# Reading a Nanobody Interface on PqqD

## The site and the starting nanobody

A single tryptophan stands in the helical part of this site, broad, aromatic and mostly nonpolar, with acidic side chains for neighbors. Beside the helices runs a strand region where small nonpolar residues sit close to lysines and an arginine. A binder here has to deal with grease and charge within a short distance.

The target is the pyrroloquinoline quinone biosynthesis protein PqqD from Bacteria candidate phyla, and the chain shown may be one domain of it. PqqD is known as a small chaperone that binds the precursor peptide of the cofactor PQQ. The binder is a nanobody, numbered sequentially along the chain shown. All structures and outcomes below are computed, not measured in the laboratory.

Target sequence: MQLNILNKKPKRLWEWREYKKGSLIENGIVLNKTATFIWKLCDGKRSVNQIIREVLKKYNTSEERVKGDVLDWIETLLKEKTIELN

Starting nanobody: QVQLQESGGGLVQAGDSLRLSCAASGRTSSINLMGWFRQAPGKEREFVAASAEETYYADSVKGRFTISRNNAKNTVYLQMNSLKPEDTAVYYCVANLPRSGLRIDIVKSADYWGQGTQVTVSS

This is the structural model for those sequences.
């Protein structure tokens, strides 16, 4: 994990639609409810650190687990060209 | 450890219907999402539909295509109505294993892909 990613600000690159139990991004990625919550925060104005803190406010789990899962999520969507980091 | 076999493709006229099937075999007990992508000649693979906790459709097929799933048979179906020449493509069945925690279900980088079945729609 690169520590410099934590200060970057992920921004959604695709149109998307919310459903009852998840979301569909128009490039064919399906998100569950938790991933949808994170996706909504990727507005290009919040850093990855700030996103991690919002997840910690919502879910009762360890900071280490949240940080790891969010960074994996970010890397996946970067690989799929679904978000950009600024 | 999961094999996907598509069937039901063919050559049809615009306005016709086709039903695609995809049977999963192997270690299928953990599959949480099955779906369909398609690829026309010279184009990137394109999402068509997915069945997970609910169903999802690309805008280009919504209202014309219906995905359904028989979990007891580990089989997913794609009913394609009102077919258009632009639906011509190789259709790929896909399947994902479940993601834990805060992770997402990603269809575009699906864990398993079938070999594809050709659908050709002539005008």
């Amino acid at each position: 994990m690169q520590l410099n990613i934590l200060n970057k600000k992920p921004k959604r690159l695709w149109e998307w639609r919310e459903y009852k139990k998840g979301s569909l991004i128009e490039n064919g990625i399906v998100l569950n409810k938790t991933a949808t919550f994170i996706w909504k925060l990727c507005d290009g104005k919040r850093s990855v650190n700030q996103i991690i803190r919002e997840v910690l406010k919502k879910y009762n789990t360890s900071e280490e687990r949240v940080k790891g899962d969010v960074l994996d999520w970010i890397e996946t969507l970067l690989k799929e060209k679904t978000i950009e980091l600024n | 450890q999961v094999q996907l076999q598509e069937s039901g493709g063919g050559l049809v006229q615009a306005g016709d219907s086709l039903r695609l099937s995809c049977a999963a075999s192997g270690r299928t007990s953990s599959i949480n999402l099955m779906g369909w992508f398609r690829q026309a000649p010279g184009k990137e693979r394109e999402f068509v539909a997915a069945s997970a906790e609910e169903t999802y459709y690309a805008d280009s097929v919504k209202g014309r295509f219906t995905i359904s799933r028989n979990n007891a048979k580990n089989t997913v179906y794609l009913q394609m109505n009102s077919l258009k020449p632009e639906d011509t493509a190789v259709y790929y069945c896909v399947a994902n294993l479940p993601r834990s925690g805060l992770r997402i279900d990603i269809v575009k980088s699906a864990d398993y892909w079938g070999q594809g079945t050709q659908v050709t729609v002539s005008s």

The tryptophan is target Trp73. Near it lie target Asp69, Asp72, Thr76 and Glu80 on the helices, while target Arg17, Tyr19, Leu24, Ile29 and Val30 belong to the strands. In the starting model, the binder's CDR2 covers the strands and the lysine loop, and its CDR3 reaches across to the helices. Binder Phe47, from the framework, packs against target Leu24 and Gly28.

## The strand patch and its charged edge

The first variant makes two substitutions, tyrosine 56 to aspartate in CDR2 and leucine 102 to aspartate in CDR3. Tyr56 rests on target Tyr19, Leu24 and Val30. Leu102 packs among target Thr34, Val55, Val66 and Asp69. Predicted affinity falls, and the starting design remains the running best. The model offers no pose firm enough to show new contacts. A likely reason is that both substitutions bring negative charge to largely nonpolar surroundings, though their effects cannot be separated.

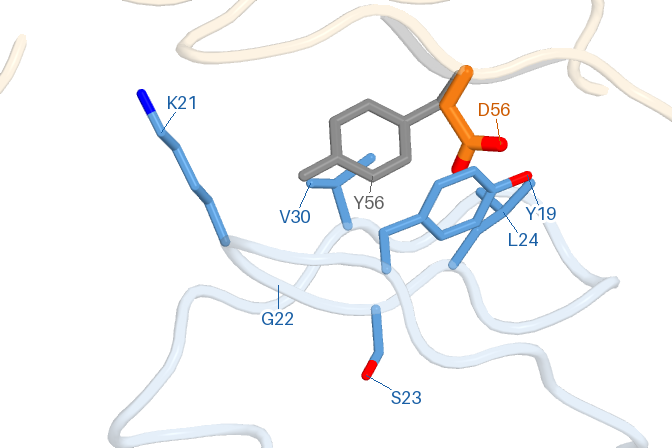
Tyrosine 56 to aspartate, laid onto the earlier pose, with the old side chain gray, the new one orange and target residues including Tyr19, Leu24 and Val30 blue. Here and below, any dashes link polar atoms that lie close in one sampled model; only those that persist from model to model count as bonds in the text.

The next variant changes tyrosine 56 to arginine and aspartate 59 to asparagine. Tyr56 has the same three strand contacts as before. Asp59 forms a salt bridge with target Arg17, but also sits near target Glu26, which carries the same negative charge. Here predicted affinity falls sharply, so neither substitution is kept. No reliable contacts can be read for the new residues. Arginine's charge probably suits the nonpolar patch under position 56 poorly; the share due to asparagine 59 is unknown.

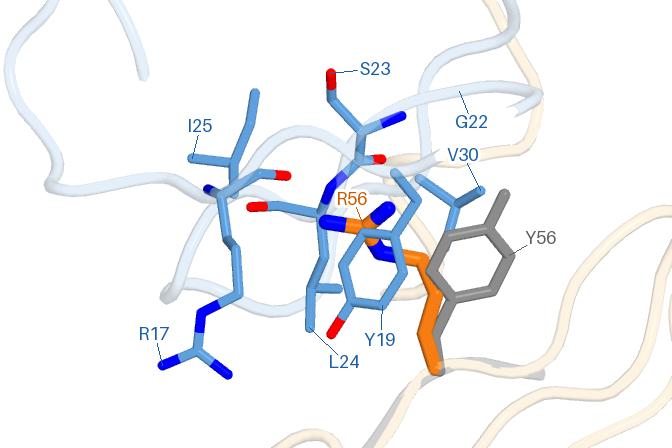
Tyrosine 56 to arginine, laid onto the earlier pose, beside target Arg17, Tyr19, Leu24 and Val30.

Position 59 returns in a variant that pairs aspartate 59 to leucine with valine 107 to glycine in CDR3. The aspartate has the mixed charge environment just described, and Val107 packs on target Val30. Predicted affinity rises, and this variant becomes the running best. Leu59 now packs on target Arg17, while Gly107 only grazes target Gly28 and Ile29. Removing the like charge near Glu26 may outweigh losing the salt bridge, but the two substitutions arrive together and neither can claim the gain.

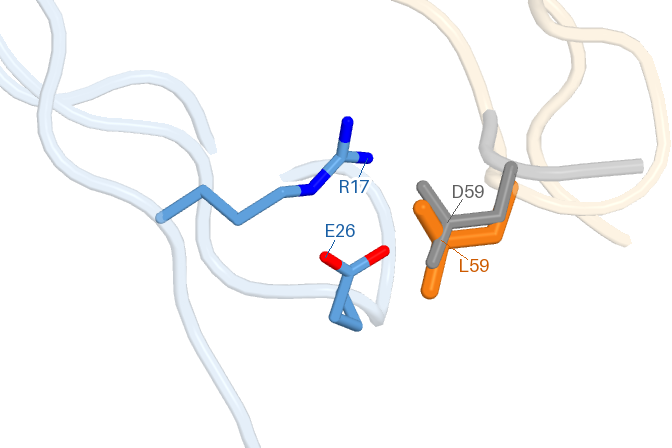
Aspartate 59 to leucine, with target Arg17 and Glu26.

## Tyrosine 56 and the arms of CDR3

From this new background, one variant takes tyrosine 56 to glutamate and isoleucine 104 to methionine. Tyr56 still covers target Tyr19, Leu24 and Val30. Ile104, in CDR3, lightly touches target Ile29, Val30, Leu31 and Asn32. The result is a sharp fall in predicted affinity, and the running best stands. The modelled pose is too uncertain to assign contacts to either new side chain. Negative charge over the nonpolar strand patch is a plausible cause, with methionine's part left open.

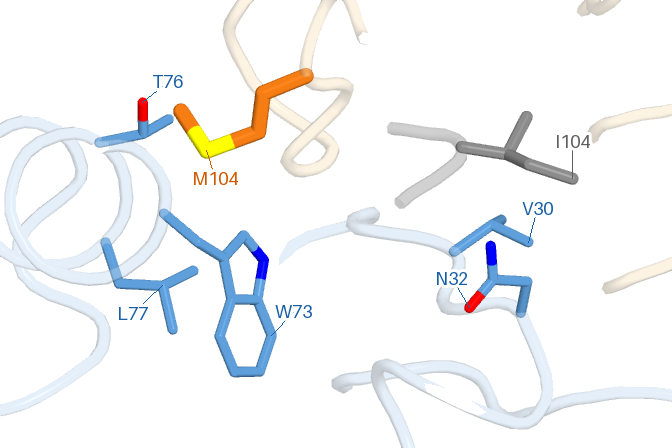
Isoleucine 104 to methionine, laid onto the earlier pose, near target Val30, Asn32, Trp73, Thr76 and Leu77.

Attention then moves to the polar side of CDR3, where arginine 103 becomes lysine and serine 109 becomes arginine. Arg103 hydrogen-bonds to target Thr76, and Ser109 to target Glu80. Predicted affinity is essentially unchanged, and the running best is retained without these substitutions. Lys103 forms a salt bridge with target Asp72, and its backbone hydrogen-bonds to target Asn32; Arg109 packs on Glu80. Position 103 keeps its positive charge in this exchange, which may help explain why little changes.

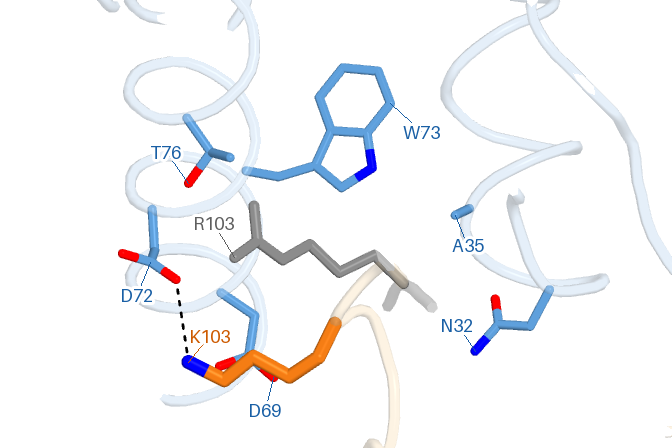
Arginine 103 to lysine, with target Asn32, Asp69, Asp72, Trp73 and Thr76.

## The lysine loop

A variant with one substitution, glutamate 53 to methionine, tests the part of CDR2 facing the lysine loop. Glu53 packs on target Lys21. Predicted affinity rises, and methionine 53 enters the running best. The new side chain still packs on Lys21 and adds target Asn32. Because nothing else changes, the predicted gain belongs to this substitution. It suggests that an uncharged, flexible side chain can serve here at least as well as an acidic one, even beside a lysine.

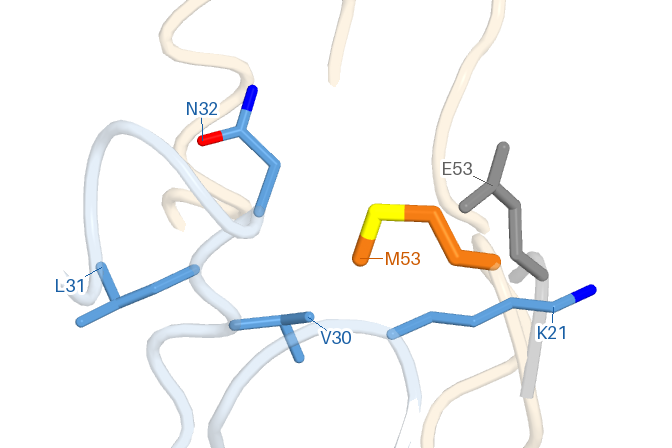
Glutamate 53 to methionine, with target Lys21, Val30, Leu31 and Asn32.

The same corner is then altered twice at once, methionine 53 to tryptophan and glutamate 54 to leucine. Met53 packs on target Lys21 and Asn32. Glu54 packs on target Tyr19, and its side chain hydrogen-bonds to the backbone of target Lys21. Predicted affinity falls sharply, leaving the running best in place. Trp53 now packs on target Val30 and Asn32, Leu54 keeps only Tyr19, and the whole pose shifts. Leucine's nonpolar side chain cannot replace glutamate's hydrogen bond, which may contribute, but the bulk of tryptophan changes the same corner and the two cannot be told apart.

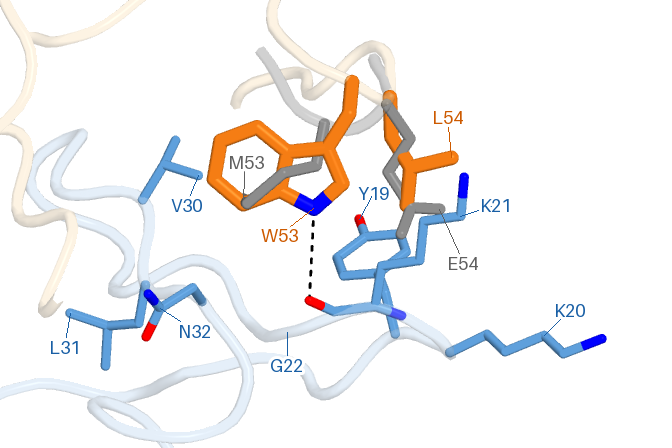
Methionine 53 to tryptophan and glutamate 54 to leucine, with target Tyr19, Lys20, Lys21, Val30 and Asn32.

## CDR3 between strand and helix

Two CDR3 positions change in the next variant, arginine 103 to serine and glycine 107 to isoleucine. In the model used for this comparison, Arg103 makes only slight contact with target Asn32, and Gly107 only grazes target Gly28 and Ile29. Predicted affinity falls sharply; both substitutions are dropped. Yet Ser103 packs on Asn32, and Ile107 packs on target Gly28 and Val30, so the contacts by themselves do not explain the loss. Loss of the positive charge at 103, close to an acidic helix, is one possible contributor.

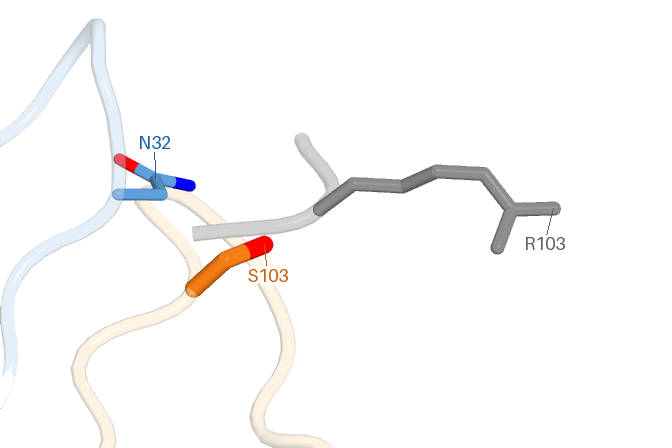
Arginine 103 to serine, with the old binder laid onto the new pose, beside target Asn32.

A milder exchange follows on its own, isoleucine 106 to leucine. Ile106 lightly touches target Ile29 and Val30. Predicted affinity stays about level, and the running best keeps its isoleucine. Leu106 packs on target Thr76 instead, while binder Ile104 gains packing on target Leu31. The two side chains are alike in size and both nonpolar, which fits the small effect.

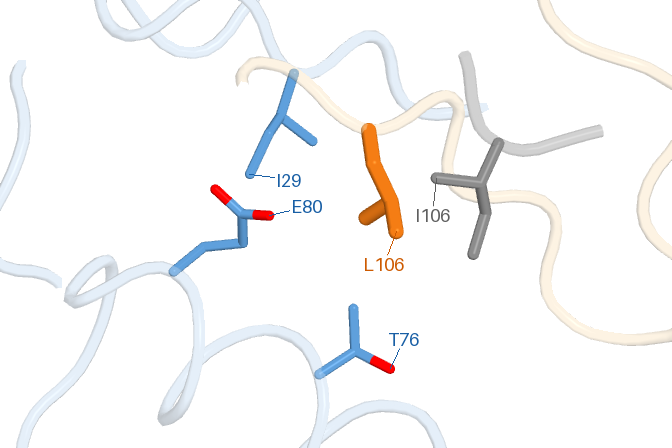
Isoleucine 106 to leucine, with the old binder laid onto the new pose, near target Ile29, Thr76 and Glu80.

Another double variant joins tyrosine 56 to valine with arginine 103 to leucine. Tyr56 covers its familiar trio, target Tyr19, Leu24 and Val30, and Arg103 again does little more than brush target Asn32. Predicted affinity drops sharply, and the running best does not move. Val56 retains only Tyr19, whereas Leu103 gains packing on target Trp73 and Thr76. Valine is probably too small to cover the strand patch, and the new helix contacts do not make up the difference.

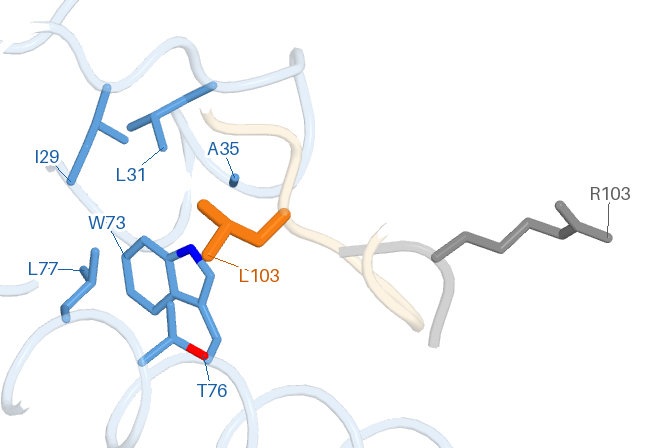
Arginine 103 to leucine, with the old binder laid onto the new pose, near target Ile29, Leu31, Trp73 and Thr76.

## The arginine edge

Further along CDR2, a variant combines tyrosine 57 to phenylalanine with alanine 58 to isoleucine. The backbone of Tyr57 hydrogen-bonds to target Arg17, and Ala58 barely reaches the same arginine. Predicted affinity falls sharply, so the running best keeps both original residues. No dependable pose emerges from which to read the new contacts. The larger isoleucine may fit badly at 58, but the loss of tyrosine's hydroxyl at 57 could matter too.

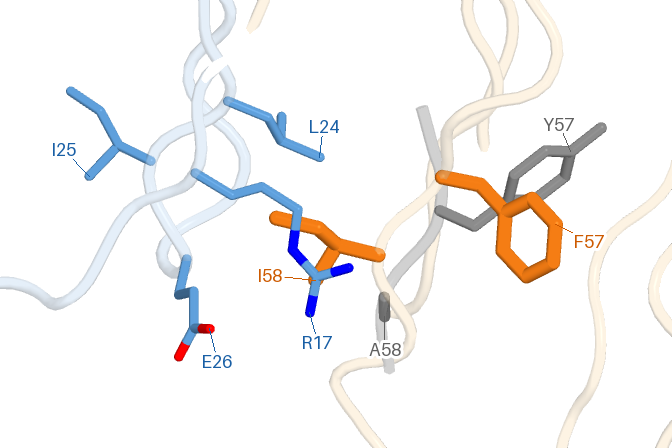
Tyrosine 57 to phenylalanine and alanine 58 to isoleucine, with target Arg17, Leu24, Ile25 and Glu26.

Alanine 58 is next replaced alone, by methionine. It starts from the same faint contact with target Arg17. Predicted affinity falls, and alanine stays in the running best. Met58 touches Arg17 no more than alanine does. The likely reading is that extra size here brings a cost without a matching contact, which also fits the isoleucine variant.

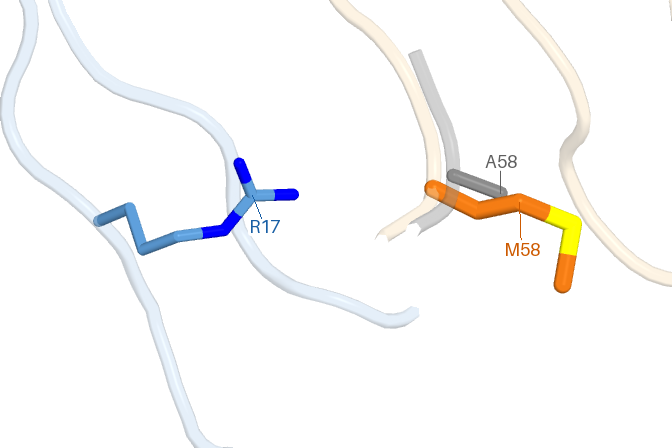
Alanine 58 to methionine, with target Arg17.

## The strand patch and the acidic helix

One variant spans both sides of the site, with tyrosine 56 to valine and leucine 102 to arginine. Tyr56 holds the strand patch, and Leu102 packs on target Asp69. Predicted affinity falls sharply, and neither substitution is carried forward. Arg102 has a charge opposite to that of Asp69, but the model gives no trustworthy pose showing the two paired. Valine's smaller size at 56 is again a plausible part of the loss, with the role of arginine unresolved.

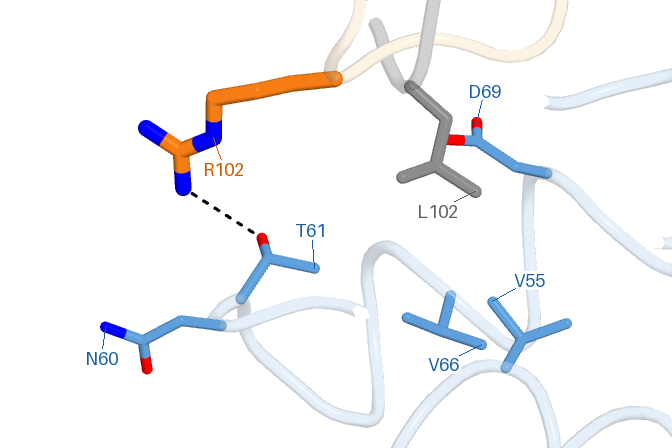
Leucine 102 to arginine, with target Val55, Asn60, Thr61, Val66 and Asp69.

Tyrosine 56 to asparagine then tests that position by itself. The tyrosine being replaced packs on target Tyr19, Leu24 and Val30. Predicted affinity falls sharply, and tyrosine remains in the running best. The new contacts cannot be read with confidence. With no second substitution to share the effect, this variant ties the loss to position 56, where a small, polar side chain likely makes a poor substitute for a large aromatic one.

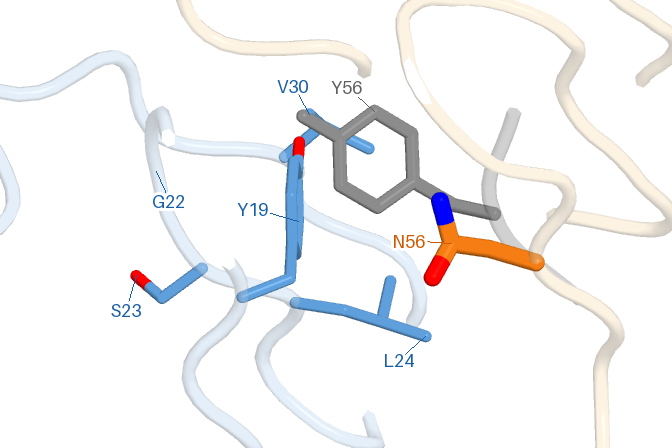
Tyrosine 56 to asparagine, with target Tyr19, Gly22, Leu24 and Val30.

## Glycines, Tyrosine 57 and the strand patch

Two CDR3 glycines change together, glycine 101 to alanine and glycine 107 to proline. Gly101 lies lightly against target Arg65 and Asp69, and Gly107 against target Gly28 and Ile29. Predicted affinity falls, and both glycines stay. Ala101 now grazes target Asn32 and Thr34, and Pro107 packs on Gly28. Both new residues are larger than glycine, which may be poorly tolerated, but the variant cannot show at which position.

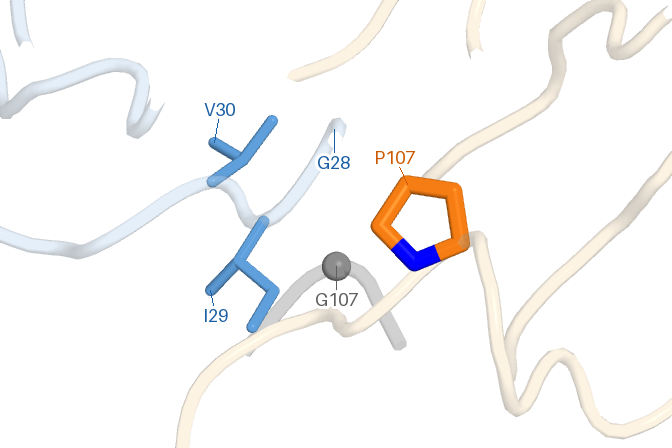
Glycine 107 to proline, with the old binder laid onto the new pose, near target Gly28, Ile29 and Val30.

Tyrosine 57 to glycine strips away an entire side chain while leaving its neighbors alone. The tyrosine's listed contact is a backbone hydrogen bond to target Arg17. Predicted affinity falls, and the running best is unchanged. Gly57 keeps that same backbone hydrogen bond, so the contacts do not explain the loss. The tyrosine side chain appears to matter in some way they do not capture.

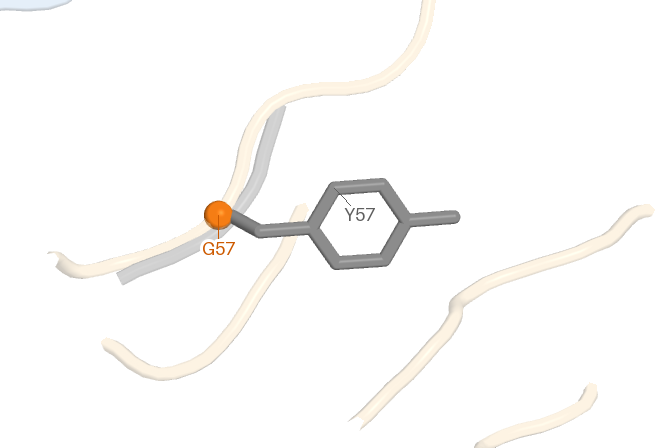
Tyrosine 57 to glycine, with no target residue close enough to be drawn.

An aromatic replacement comes next, tyrosine 56 to tryptophan, together with isoleucine 104 to valine. Tyr56 packs on target Tyr19, Leu24 and Val30, while Ile104 makes slight contact with target Asn32. Predicted affinity falls sharply, and the running best holds. Once more the model yields no pose secure enough for contacts. Tryptophan is aromatic but larger than tyrosine, so size may matter as well as the ring; valine 104 may also contribute.

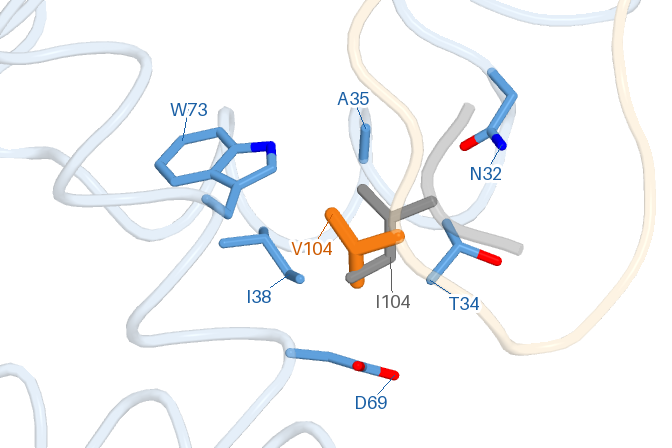
Isoleucine 104 to valine, with target Asn32, Thr34, Ile38, Asp69 and Trp73.

## The middle of CDR3

Two neighboring residues change in the next variant, aspartate 105 to isoleucine and isoleucine 106 to leucine. Asp105 barely meets target Val30, and Ile106 lightly touches target Ile29 and Val30. Predicted affinity rises, and the pair joins the running best. Ile105 packs on target Ile29 and Thr76, while Leu106 only grazes target Gly28. Elsewhere, binder Arg103 gains a salt bridge with target Asp72, the backbones of binder Gly107 and target Gly28 hydrogen-bond, and binder Leu33 loses its packing on Val30. Since leucine 106 alone leaves the prediction about level, the gain probably depends on isoleucine 105, whose nonpolar side chain suits Ile29, though the two may also work together.

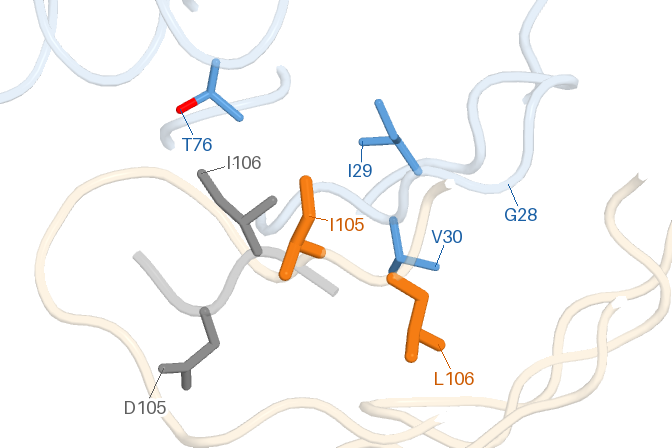
Aspartate 105 to isoleucine and isoleucine 106 to leucine, with the old binder laid onto the new pose, near target Gly28, Ile29, Val30 and Thr76.

Glycine 107 to alanine adds a single methyl group to this background. Gly107 has the backbone-to-backbone hydrogen bond with target Gly28. Predicted affinity falls, and glycine stays in the running best. Ala107 merely grazes Gly28 and target Ile29, and the hydrogen bond is gone, although binder Leu33 regains its packing on target Val30. Even a small increase in size appears unwelcome at this position.

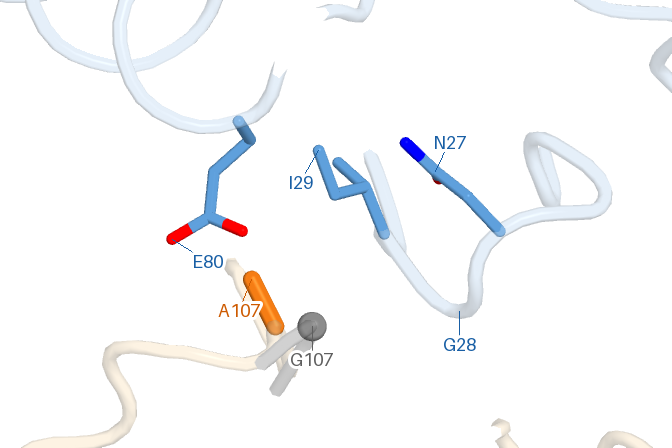
Glycine 107 to alanine, with target Asn27, Gly28, Ile29 and Glu80.

## The final complex

The series ends with the design that carries methionine 53, leucine 59, isoleucine 105, leucine 106 and glycine 107. Its predicted affinity is far above that of the starting nanobody, though whether it binds in reality is unknown.

Final nanobody: QVQLQESGGGLVQAGDSLRLSCAASGRTSSINLMGWFRQAPGKEREFVAASAMETYYALSVKGRFTISRNNAKNTVYLQMNSLKPEDTAVYYCVANLPRSGLRIILGKSADYWGQGTQVTVSS

In its confidently modelled interface, Tyr56 still covers target Tyr19, Leu24 and Val30. Leu102 packs among target Thr34, Ile38, Asp69, Val70 and Trp73. Arg103 packs on Trp73, forms a salt bridge with target Asp72 and hydrogen-bonds to target Thr76.

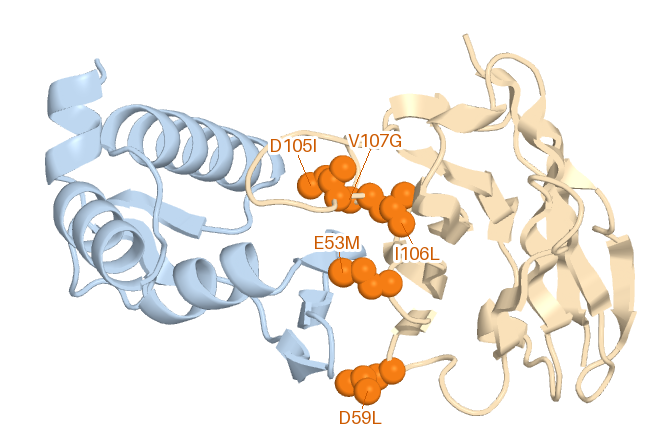
The whole final complex, with the target pale blue, the binder pale orange and the side chains that differ from the start shown as orange spheres.

## What this target wants from a binder

The predictions favor a binder that keeps tyrosine at position 56, over target Tyr19, Leu24 and Val30. Charged, small and larger aromatic replacements all lower predicted affinity. Only asparagine is tested alone, but the pattern is consistent.

Around that anchor, they favor methionine at 53, beside target Lys21 and Asn32, and a nonpolar residue at 105, against target Ile29 and Thr76. The case for 105 is slightly less certain because leucine 106 accompanies it. Leucine at 59 also belongs to a favored pair, so its own value is unproven. Glutamate 54 is worth keeping for its hydrogen bonds to the lysine loop's backbone, though its only replacement comes with a change at 53.

Toward the helices, the predictions favor nonpolar leucine at 102 and a positive charge at 103, near target Asp72. Lysine at 103 is tolerated alongside arginine 109, while serine and leucine appear only in variants that lose. Those variants, like both replacements of leucine 102, include other changes, so this advice is provisional.

Size needs restraint at two places. Glycine is favored at 107, where alanine alone lowers predicted affinity and isoleucine and proline appear in losing pairs. Alanine is favored at 58, near target Arg17. Tyrosine 57 should also stay, even though its contacts do not show why. In short, the predictions favor tyrosine over the strands, nonpolar side chains in the middle of CDR3 and positive charge by the acidic helix, while advising against charge on the strand patch and added bulk where the backbone runs close.